The starting design is a nanobody set against a largely helical patch of an XRE family transcriptional regulator from Sphingobacterium.

Target sequence: MNEKHDKKTDINLKKLEDALKNIKARFQSNEIKHMKEIATPSFYVNGLYKAMSMGYNTFITRFEHPEELTLKDILKLADISNTDADLIFKIAIENAKKEHEKYDISHLTEK

Starting nanobody: QVQLVESGGGLVQPGRSLRLSCAASGYTFGFGYKAWYRQAPGKQRELVASIIGDDLISYADSVKGRFTISRDNGKNTVYLQMNSLKPEDTAVYYCNVGLNDYWGQGTQVTVSS

The predicted pose of the binder on its target:
């Protein structure tokens, strides 16, 4: 099915609103440690990826690998959840830094 | 400070149309939640229409096909086009943004013959 047609598909708006409010609360309380936690069944994934204007696979991939989230993706999540974008950027940046730290450059050390 | 100002309400005959507007100041819509609610005397406030993200739109069953929600982010305004109005649409209509954080004062819509 074409993603552009999903905007006419009935979604459970109450579940989406509840999920977005929960996302805000968990970022505000610093309970979210990795962006992948948003892409789980506890947050009504079917409504979320549509609200983000993403396909399901793109949504899962970008939240599991937050270094692939665009700045616009993060700003959109902040808008739809009414969350301070800085709280979301902090987590995404921390996730990306930990992934980068896996790079072993010891073999490049000078004499 | 956030302010929402509704306009466009009034008294109309059944079958006619009205267009409600809600202009925001102190709050930028962006991709955020924008909605119209209504409350008739003696009834609970109910969701009429919502838009979130780019174009994720939802309507109450009672207004599908008759009402259209839209937005103009450049004017920081959300609209409700109400066609084929019925007496049961009589209510105070409220603009809501920010997932229930901000509400307008409401505008009265009365549909009577």
């Amino acid at each position: 099915m074409n993603e552009k047609h999903d905007k006419k598909t009935d979604i459970n708006l109450k579940k989406l609103e509840d999920a977005l409010k929960n996302i805000k609360a968990r970022f505000q309380s610093n309970e979210i440690k990795h962006m992948k936690e948003i892409a789980t069944p506890s947050f009504y994934v079917n409504g979320l990826y549509k609200a983000m204007s993403m396909g399901y696979n793109t949504f899962i991939t970008r939240f599991e690998h937050p270094e692939e989230l665009t700045l616009k993706d993060i700003l959109k999540l902040a808008d739809i959840s009414n969350t301070d974008a800085d709280l979301i950027f902090k987590i995404a940046i921390e996730n990306a830094k930990k992934e980068h730290e896996k790079y072993d450059i010891s073999h490049l050390t000078e004499k | 400070q956030v302010q929402l100002v509704e306009s466009g309400g009034g008294l109309v005959q059944p079958g006619r149309s009205l267009r409600l507007s809600c202009a925001a100041s102190g709050y930028t819509f962006g991709f955020g939640y924008k909605a119209w609610y209504r409350q008739a005397p003696g009834k609970q406030r109910e969701l009429v229409a919502s838009i979130i993200g780019d174009d994720l739109i939802s309507y109450a069953d009672s207004v599908k096909g008759r009402f259209t929600i839209s937005r103009d982010n450049g004017k920081n305004t959300v609209y409700l086009q109400m066609n084929s109005l019925k007496p049961e649409d009589t209510a105070v209509y409220y603009c809501n943004v920010g997932l229930n954080d901000y509400w307008g004062q409401g505008t009265q819509v009365t549909v009577s013959s």

Residues are numbered sequentially along each chain, not by an antibody scheme. All structures and outcomes here come from computation, and none has been checked by experiment.

In CDR1, binder F31 lies against target K72, K76 and D79, while Y33 hydrogen-bonds to target E17. In CDR2, I52 rests on target I80, L56 covers target I11 and A51, and D54 pairs with target S53 and K76. In CDR3, L99 sits on target L20, K21 and S81, flanked by polar contacts to target K21, K24 and N82. Framework L47 meets target L13. Each variant is made from the reference, the best design so far, and compared with it. Substitutions always refer to the binder.

Is G30->D/G53->Y bad news for binding?

Prediction: No, it is roughly neutral, and the reference stays. Y53 lies against target K76 and I80 and hydrogen-bonds to D79, while D30 finds no steady partner. The pose shifts: binder Y37 gains a hydrogen bond to target E17, but F31 loses its hold on target K72 and K76 and its backbone bond to D79. Gains and losses may cancel.

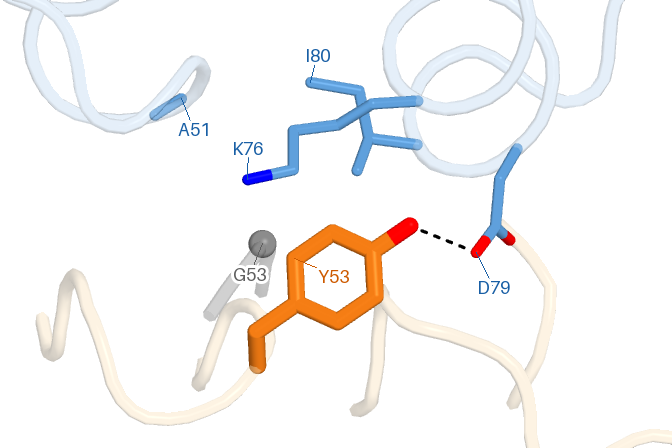
G53->Y with target A51, K76, D79 and I80, showing the old side chain in gray, the new one in orange and target residues in blue. These views use one predicted model apiece and draw its polar contacts as dashes; the text follows the consensus of the predictions, so the two can differ.

How does Y33->M/G98->E stack up against the reference?

Prediction: It falls behind and is set aside. Methionine lacks tyrosine's ring and hydroxyl, and M33 loses both the packing and the hydrogen bond with target E17. E98 keeps the backbone bond to target N82 and adds side-chain contact there. The loss at E17 is a plausible cause, though the substitutions are not separated.

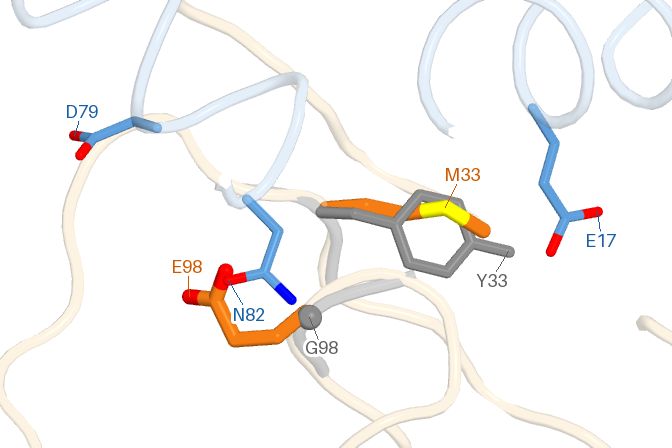
Y33->M and G98->E with target E17, D79 and N82.

What would you expect from F31->L/D55->N?

Prediction: Expect weaker binding, so neither is kept. The smaller L31 still meets target K76 and D79 but no longer reaches K72, and N55 only grazes target S53. Binder Y33 also lets go of target E17, which bonds to N100 instead. Reduced coverage of both helices may explain the decline.

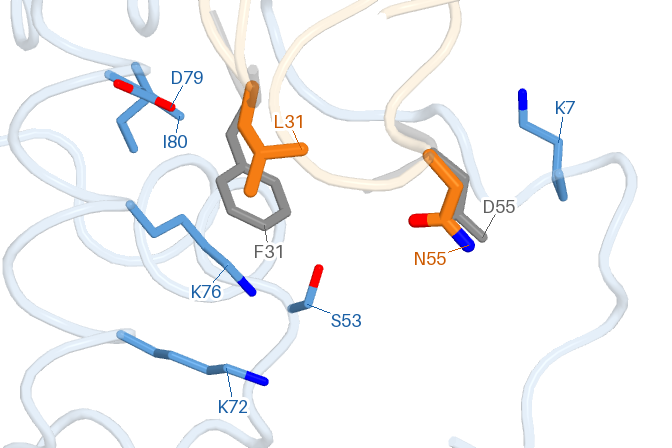
F31->L and D55->N with target S53, K72, K76 and D79.

Is I52->F likely to hurt the interaction?

Prediction: Yes, badly, and I52 stays. Isoleucine fits against target I80, whereas with phenylalanine the nanobody cannot be placed reliably at all. Both are hydrophobic, which suggests that this spot cares about shape and cannot house a broad, rigid ring.

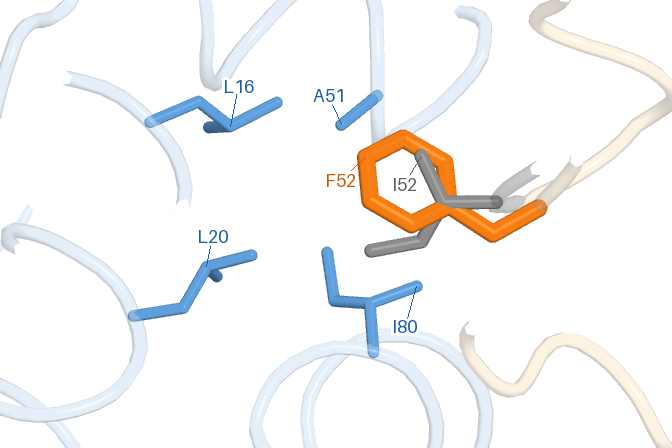
I52->F with target L16, L20, A51 and I80.

Could F31->Y/Y33->T/G53->A cost the binder some grip?

Prediction: Yes, the grip loosens greatly, and the variant is dropped. Y31 misses target K72 and the backbone bond to D79, and the short T33 gives up target E17. A53 settles against target A51, but the pose moves: binder I52 trades target I80 for L13, and D54 loses target S53 and K76. No single substitution can be blamed for so wide a disruption.

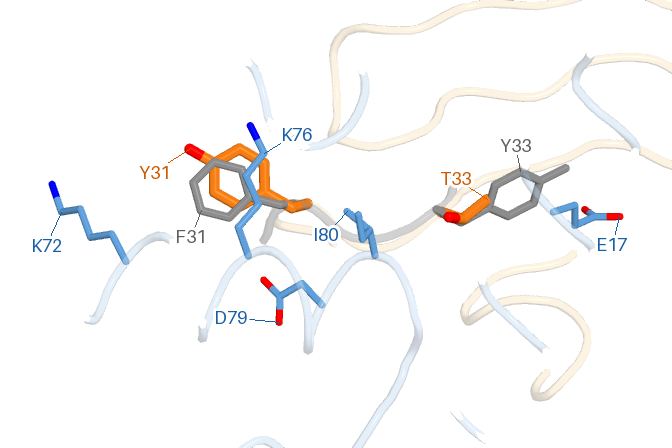
F31->Y and Y33->T with target E17, K72, K76, D79 and I80.

Does G32->V spell trouble for binding?

Prediction: Yes, binding suffers severely, and the reference stands. Binder G32 just brushes target D79 and I80, and valine there leaves no dependable binding pose. A branched side chain may crowd the target helix or strain the CDR1 backbone.

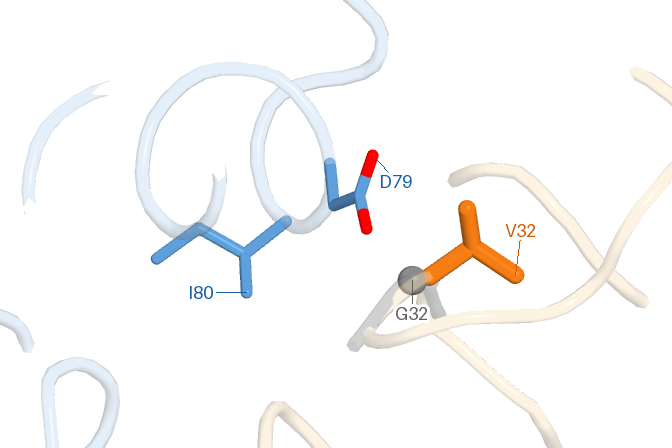
G32->V with target D79 and I80.

Where does F31->W stand relative to the reference?

Prediction: Ahead of it, and this variant becomes the reference. W31 keeps the contacts with target K72, K76 and D79, including the backbone hydrogen bond, and also reaches L75. The larger ring probably covers more of the nonpolar surface formed by that leucine and the lysines' carbon chains.

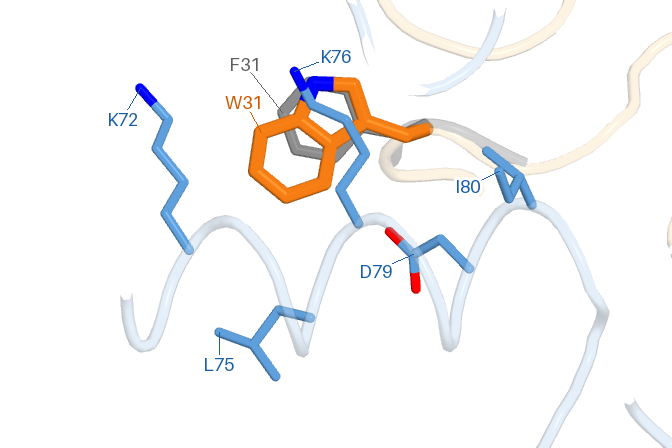
F31->W with target K72, L75, K76, D79 and I80.

What should we expect if L56->I/D101->E is applied?

Prediction: Stronger binding, and both are carried forward. In the reference, L56 now rests only on target A51, while I56 also meets I11. The longer E101 preserves aspartate's salt bridge to target K24 and hydrogen bond to N82, and binder Y27 gains its own bond to that asparagine. Either substitution could be responsible.

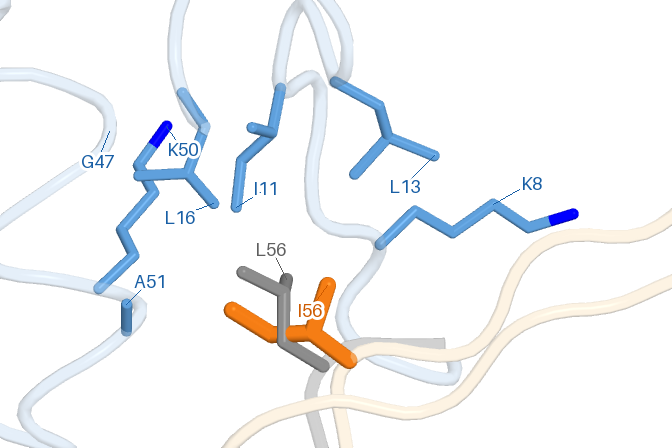
L56->I with target I11, L13, K50 and A51.

Would G98->K harm the interaction?

Prediction: Yes, greatly, so it is not adopted here. Glycine bonds to target N82 through its backbone. Lysine also bonds to N82 and lies against it, but binder Y27 loses its bond there, and L99 comes off target L20 and S81. In this setting, the long side chain seems to unseat its neighbours.

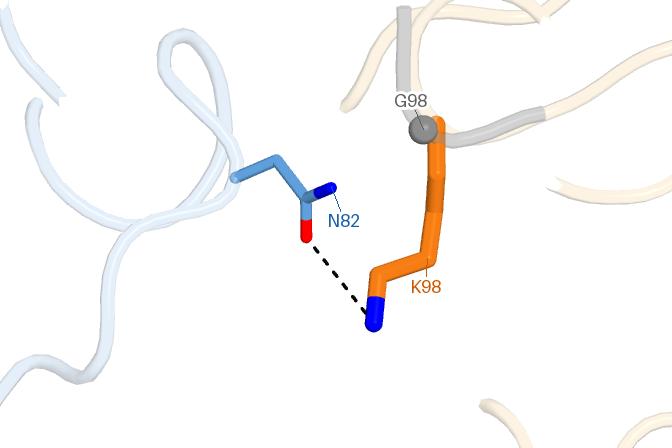
G98->K with target N82.

Could G32->A loosen the binder's hold?

Prediction: No, the hold is about the same, and the reference is unchanged. Like glycine, A32 makes only glancing contact with target D79 and I80, while binder D55 picks up target K8. A methyl group apparently fits where valine's branch does not.

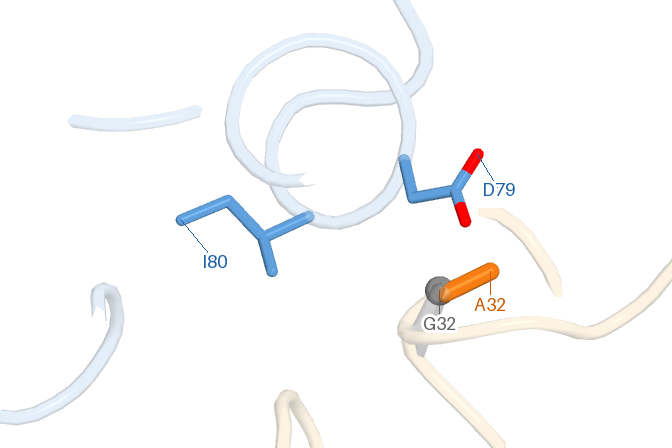
G32->A with target D79 and I80.

Is N100->L a problem for binding?

Prediction: Yes, a large one, and N100 stays. Both residues only skim target K21 in this comparison, so the contacts do not explain the drop. Asparagine may better suit the charged surroundings or the shape of CDR3.

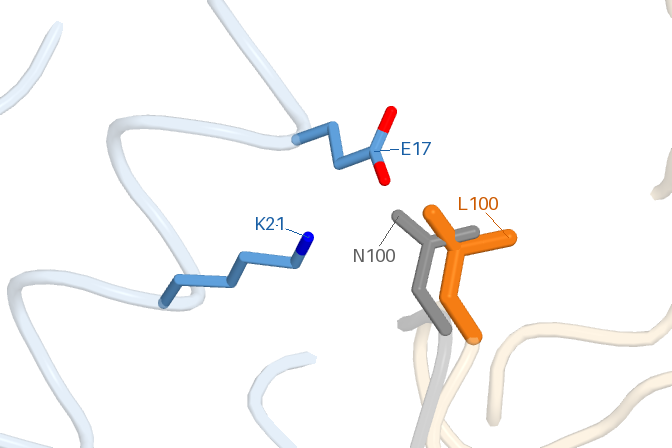
N100->L with target E17 and K21.

How does Y27->L/I56->V/N100->S compare with the reference?

Prediction: It is far behind and is discarded. L27 has no hydroxyl to maintain tyrosine's hydrogen bond to target N82. The shorter V56 keeps target I11 but loses A51, and S100, like asparagine, hardly meets target K21. Each substitution shortens a side chain, and their separate costs are unknown.

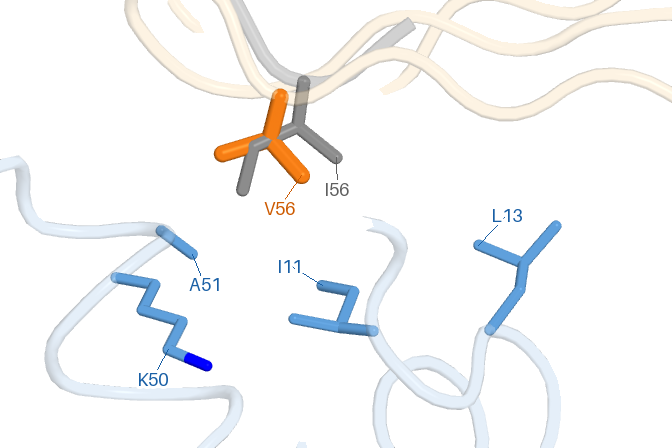
I56->V with target I11, L13, K50 and A51.

What is likely to happen with Y33->I/I52->M/L99->N?

Prediction: Expect much weaker binding, and none of these is kept. The original residues hold target E17, I80 and the patch around L20, K21 and S81, whereas the variant has no trustworthy pose. Removing a ring, reshaping the contact with I80 and putting a polar amide on a hydrophobic patch could each contribute.

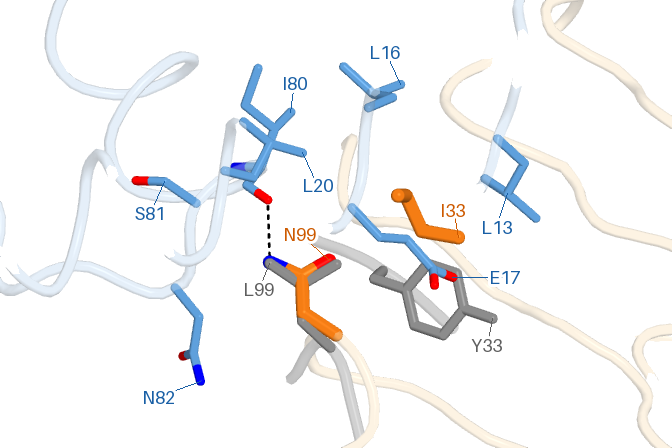
Y33->I and L99->N with target E17, L20, I80 and S81.

Is G32->A/Y33->W/G98->K likely to hurt the interaction?

Prediction: No, it should help, and this variant becomes the reference. W33 gives up tyrosine's hydrogen bond but spans target E17 and L20. Framework Y37 takes over the bond to E17, and L47 gains contact with target L13. K98 lies against target N82 and keeps the backbone bond, while A32 grazes target D79. The gain comes despite losing the bonds from binder Y27 to target N82 and from W31 to D79, along with I56's contact with I11.

Alone, G32->A is predicted to be neutral and G98->K very harmful. That points toward W33 or cooperation among the three, but W33 is not isolated.

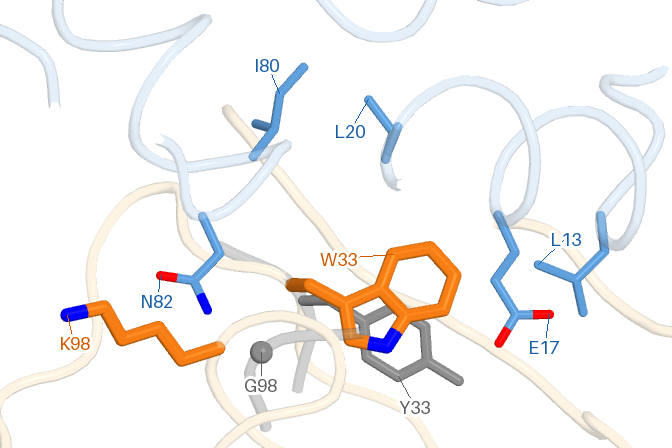
Y33->W and G98->K with target L13, E17, L20, I80 and N82.

Could G53->S cost the binder some of its grip?

Prediction: Yes, the grip loosens, and glycine stays. Glycine only brushes target A51 and I80. Serine hydrogen-bonds to the backbone of A51 and meets target K76, and binder I52 also gains A51. These added contacts do not explain the decline, which might reflect a loop conformation that is easier for glycine.

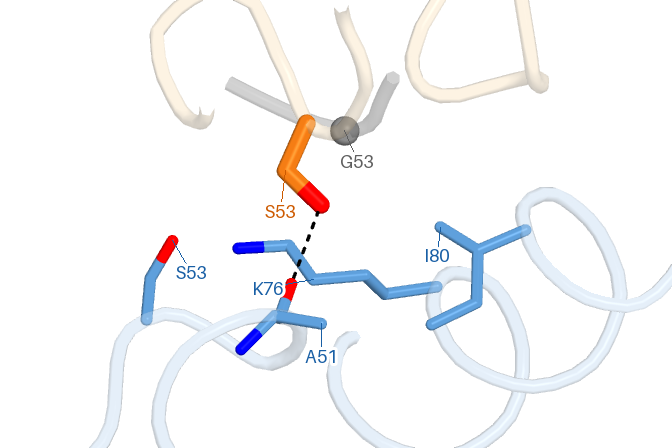
Binder G53->S with target A51, S53, K76 and I80.

Is I56->L bad news for binding?

Prediction: No, it is about neutral, and I56 is retained. Leucine meets target I11 and K50 as well as A51, which isoleucine already covers. The site appears to accept either shape. This hints that E101 mattered in the earlier pairing with I56, although the surrounding design has since changed.

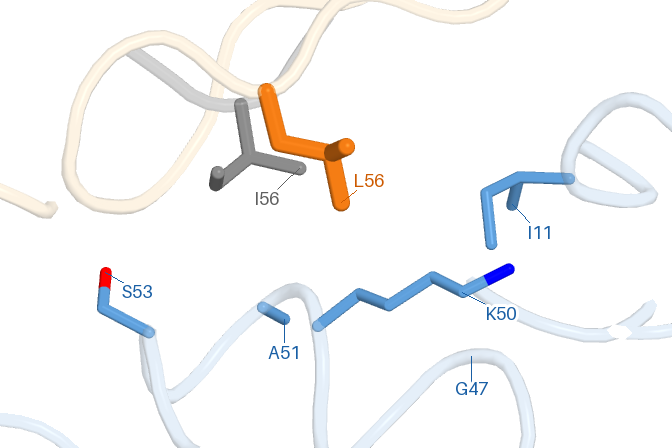
I56->L with target I11, K50, A51 and S53.

How does S50->F/G53->S measure up against the reference?

Prediction: It trails and is set aside. Binder S50 scarcely reaches target L13, whereas F50 covers the hydrophobic I11, L13 and L16. However, the serine at binder position 53 finds no steady partner, D54 loses target S53 and K76, and W31 loses target L75. Since G53->S is already predicted to hurt alone, the value of F50 remains open.

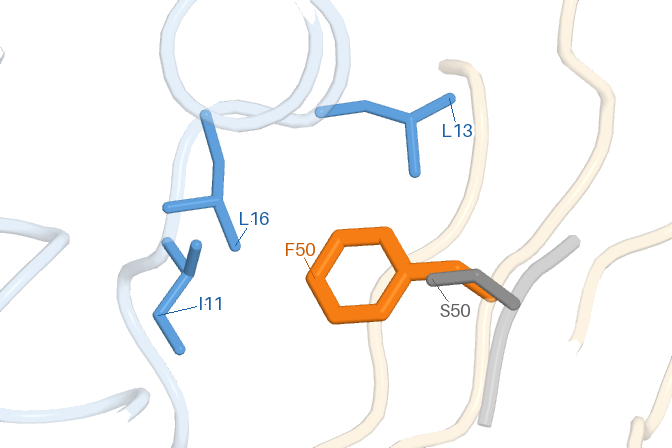
S50->F with target I11, L13 and L16.

The best design overall carries F31->W/G32->A/Y33->W/L56->I/G98->K/D101->E. It is predicted to bind far better than the start, with a confidently modelled interface.

Final nanobody: QVQLVESGGGLVQPGRSLRLSCAASGYTFGWAWKAWYRQAPGKQRELVASIIGDDIISYADSVKGRFTISRDNGKNTVYLQMNSLKPEDTAVYYCNVKLNEYWGQGTQVTVSS

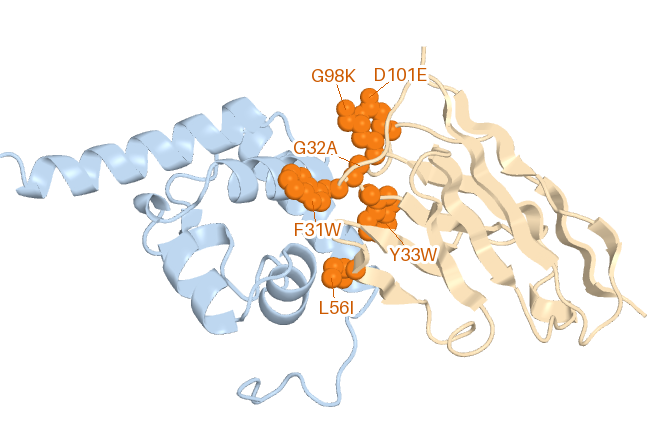
The whole final complex, with the target in pale blue, the binder in pale orange and side chains that differ from the start as orange spheres.

For this target, the predictions favor large aromatic residues in CDR1: tryptophan at binder position 31 across target K72, L75, K76 and D79 and, in the combination tried, another at 33 over target E17 and L20. Between them, position 32 is best kept to glycine or alanine. Aliphatic side chains suit the other hydrophobic contacts, with I52 on target I80, isoleucine or leucine at 56 on target A51, and L99 on target L20, K21 and S81.

Polar partners complete the modelled interface. Binder D54 pairs with target S53 and K76, N100 sits against target K21, and E101 and the backbone at 98 and 99 bond to target N82. The framework helps too, with Y37 on target E17, L47 on L13 and K64 opposite D10.

The predictions argue against valine at binder position 32, phenylalanine at 52, serine at 53 and leucine at 100, and every variant that removes the ring at 33 fares worse. They support lysine at 98 only in the company of A32 and W33. A new contact is worth judging by what it displaces, since several variants add contacts yet are predicted to bind less well.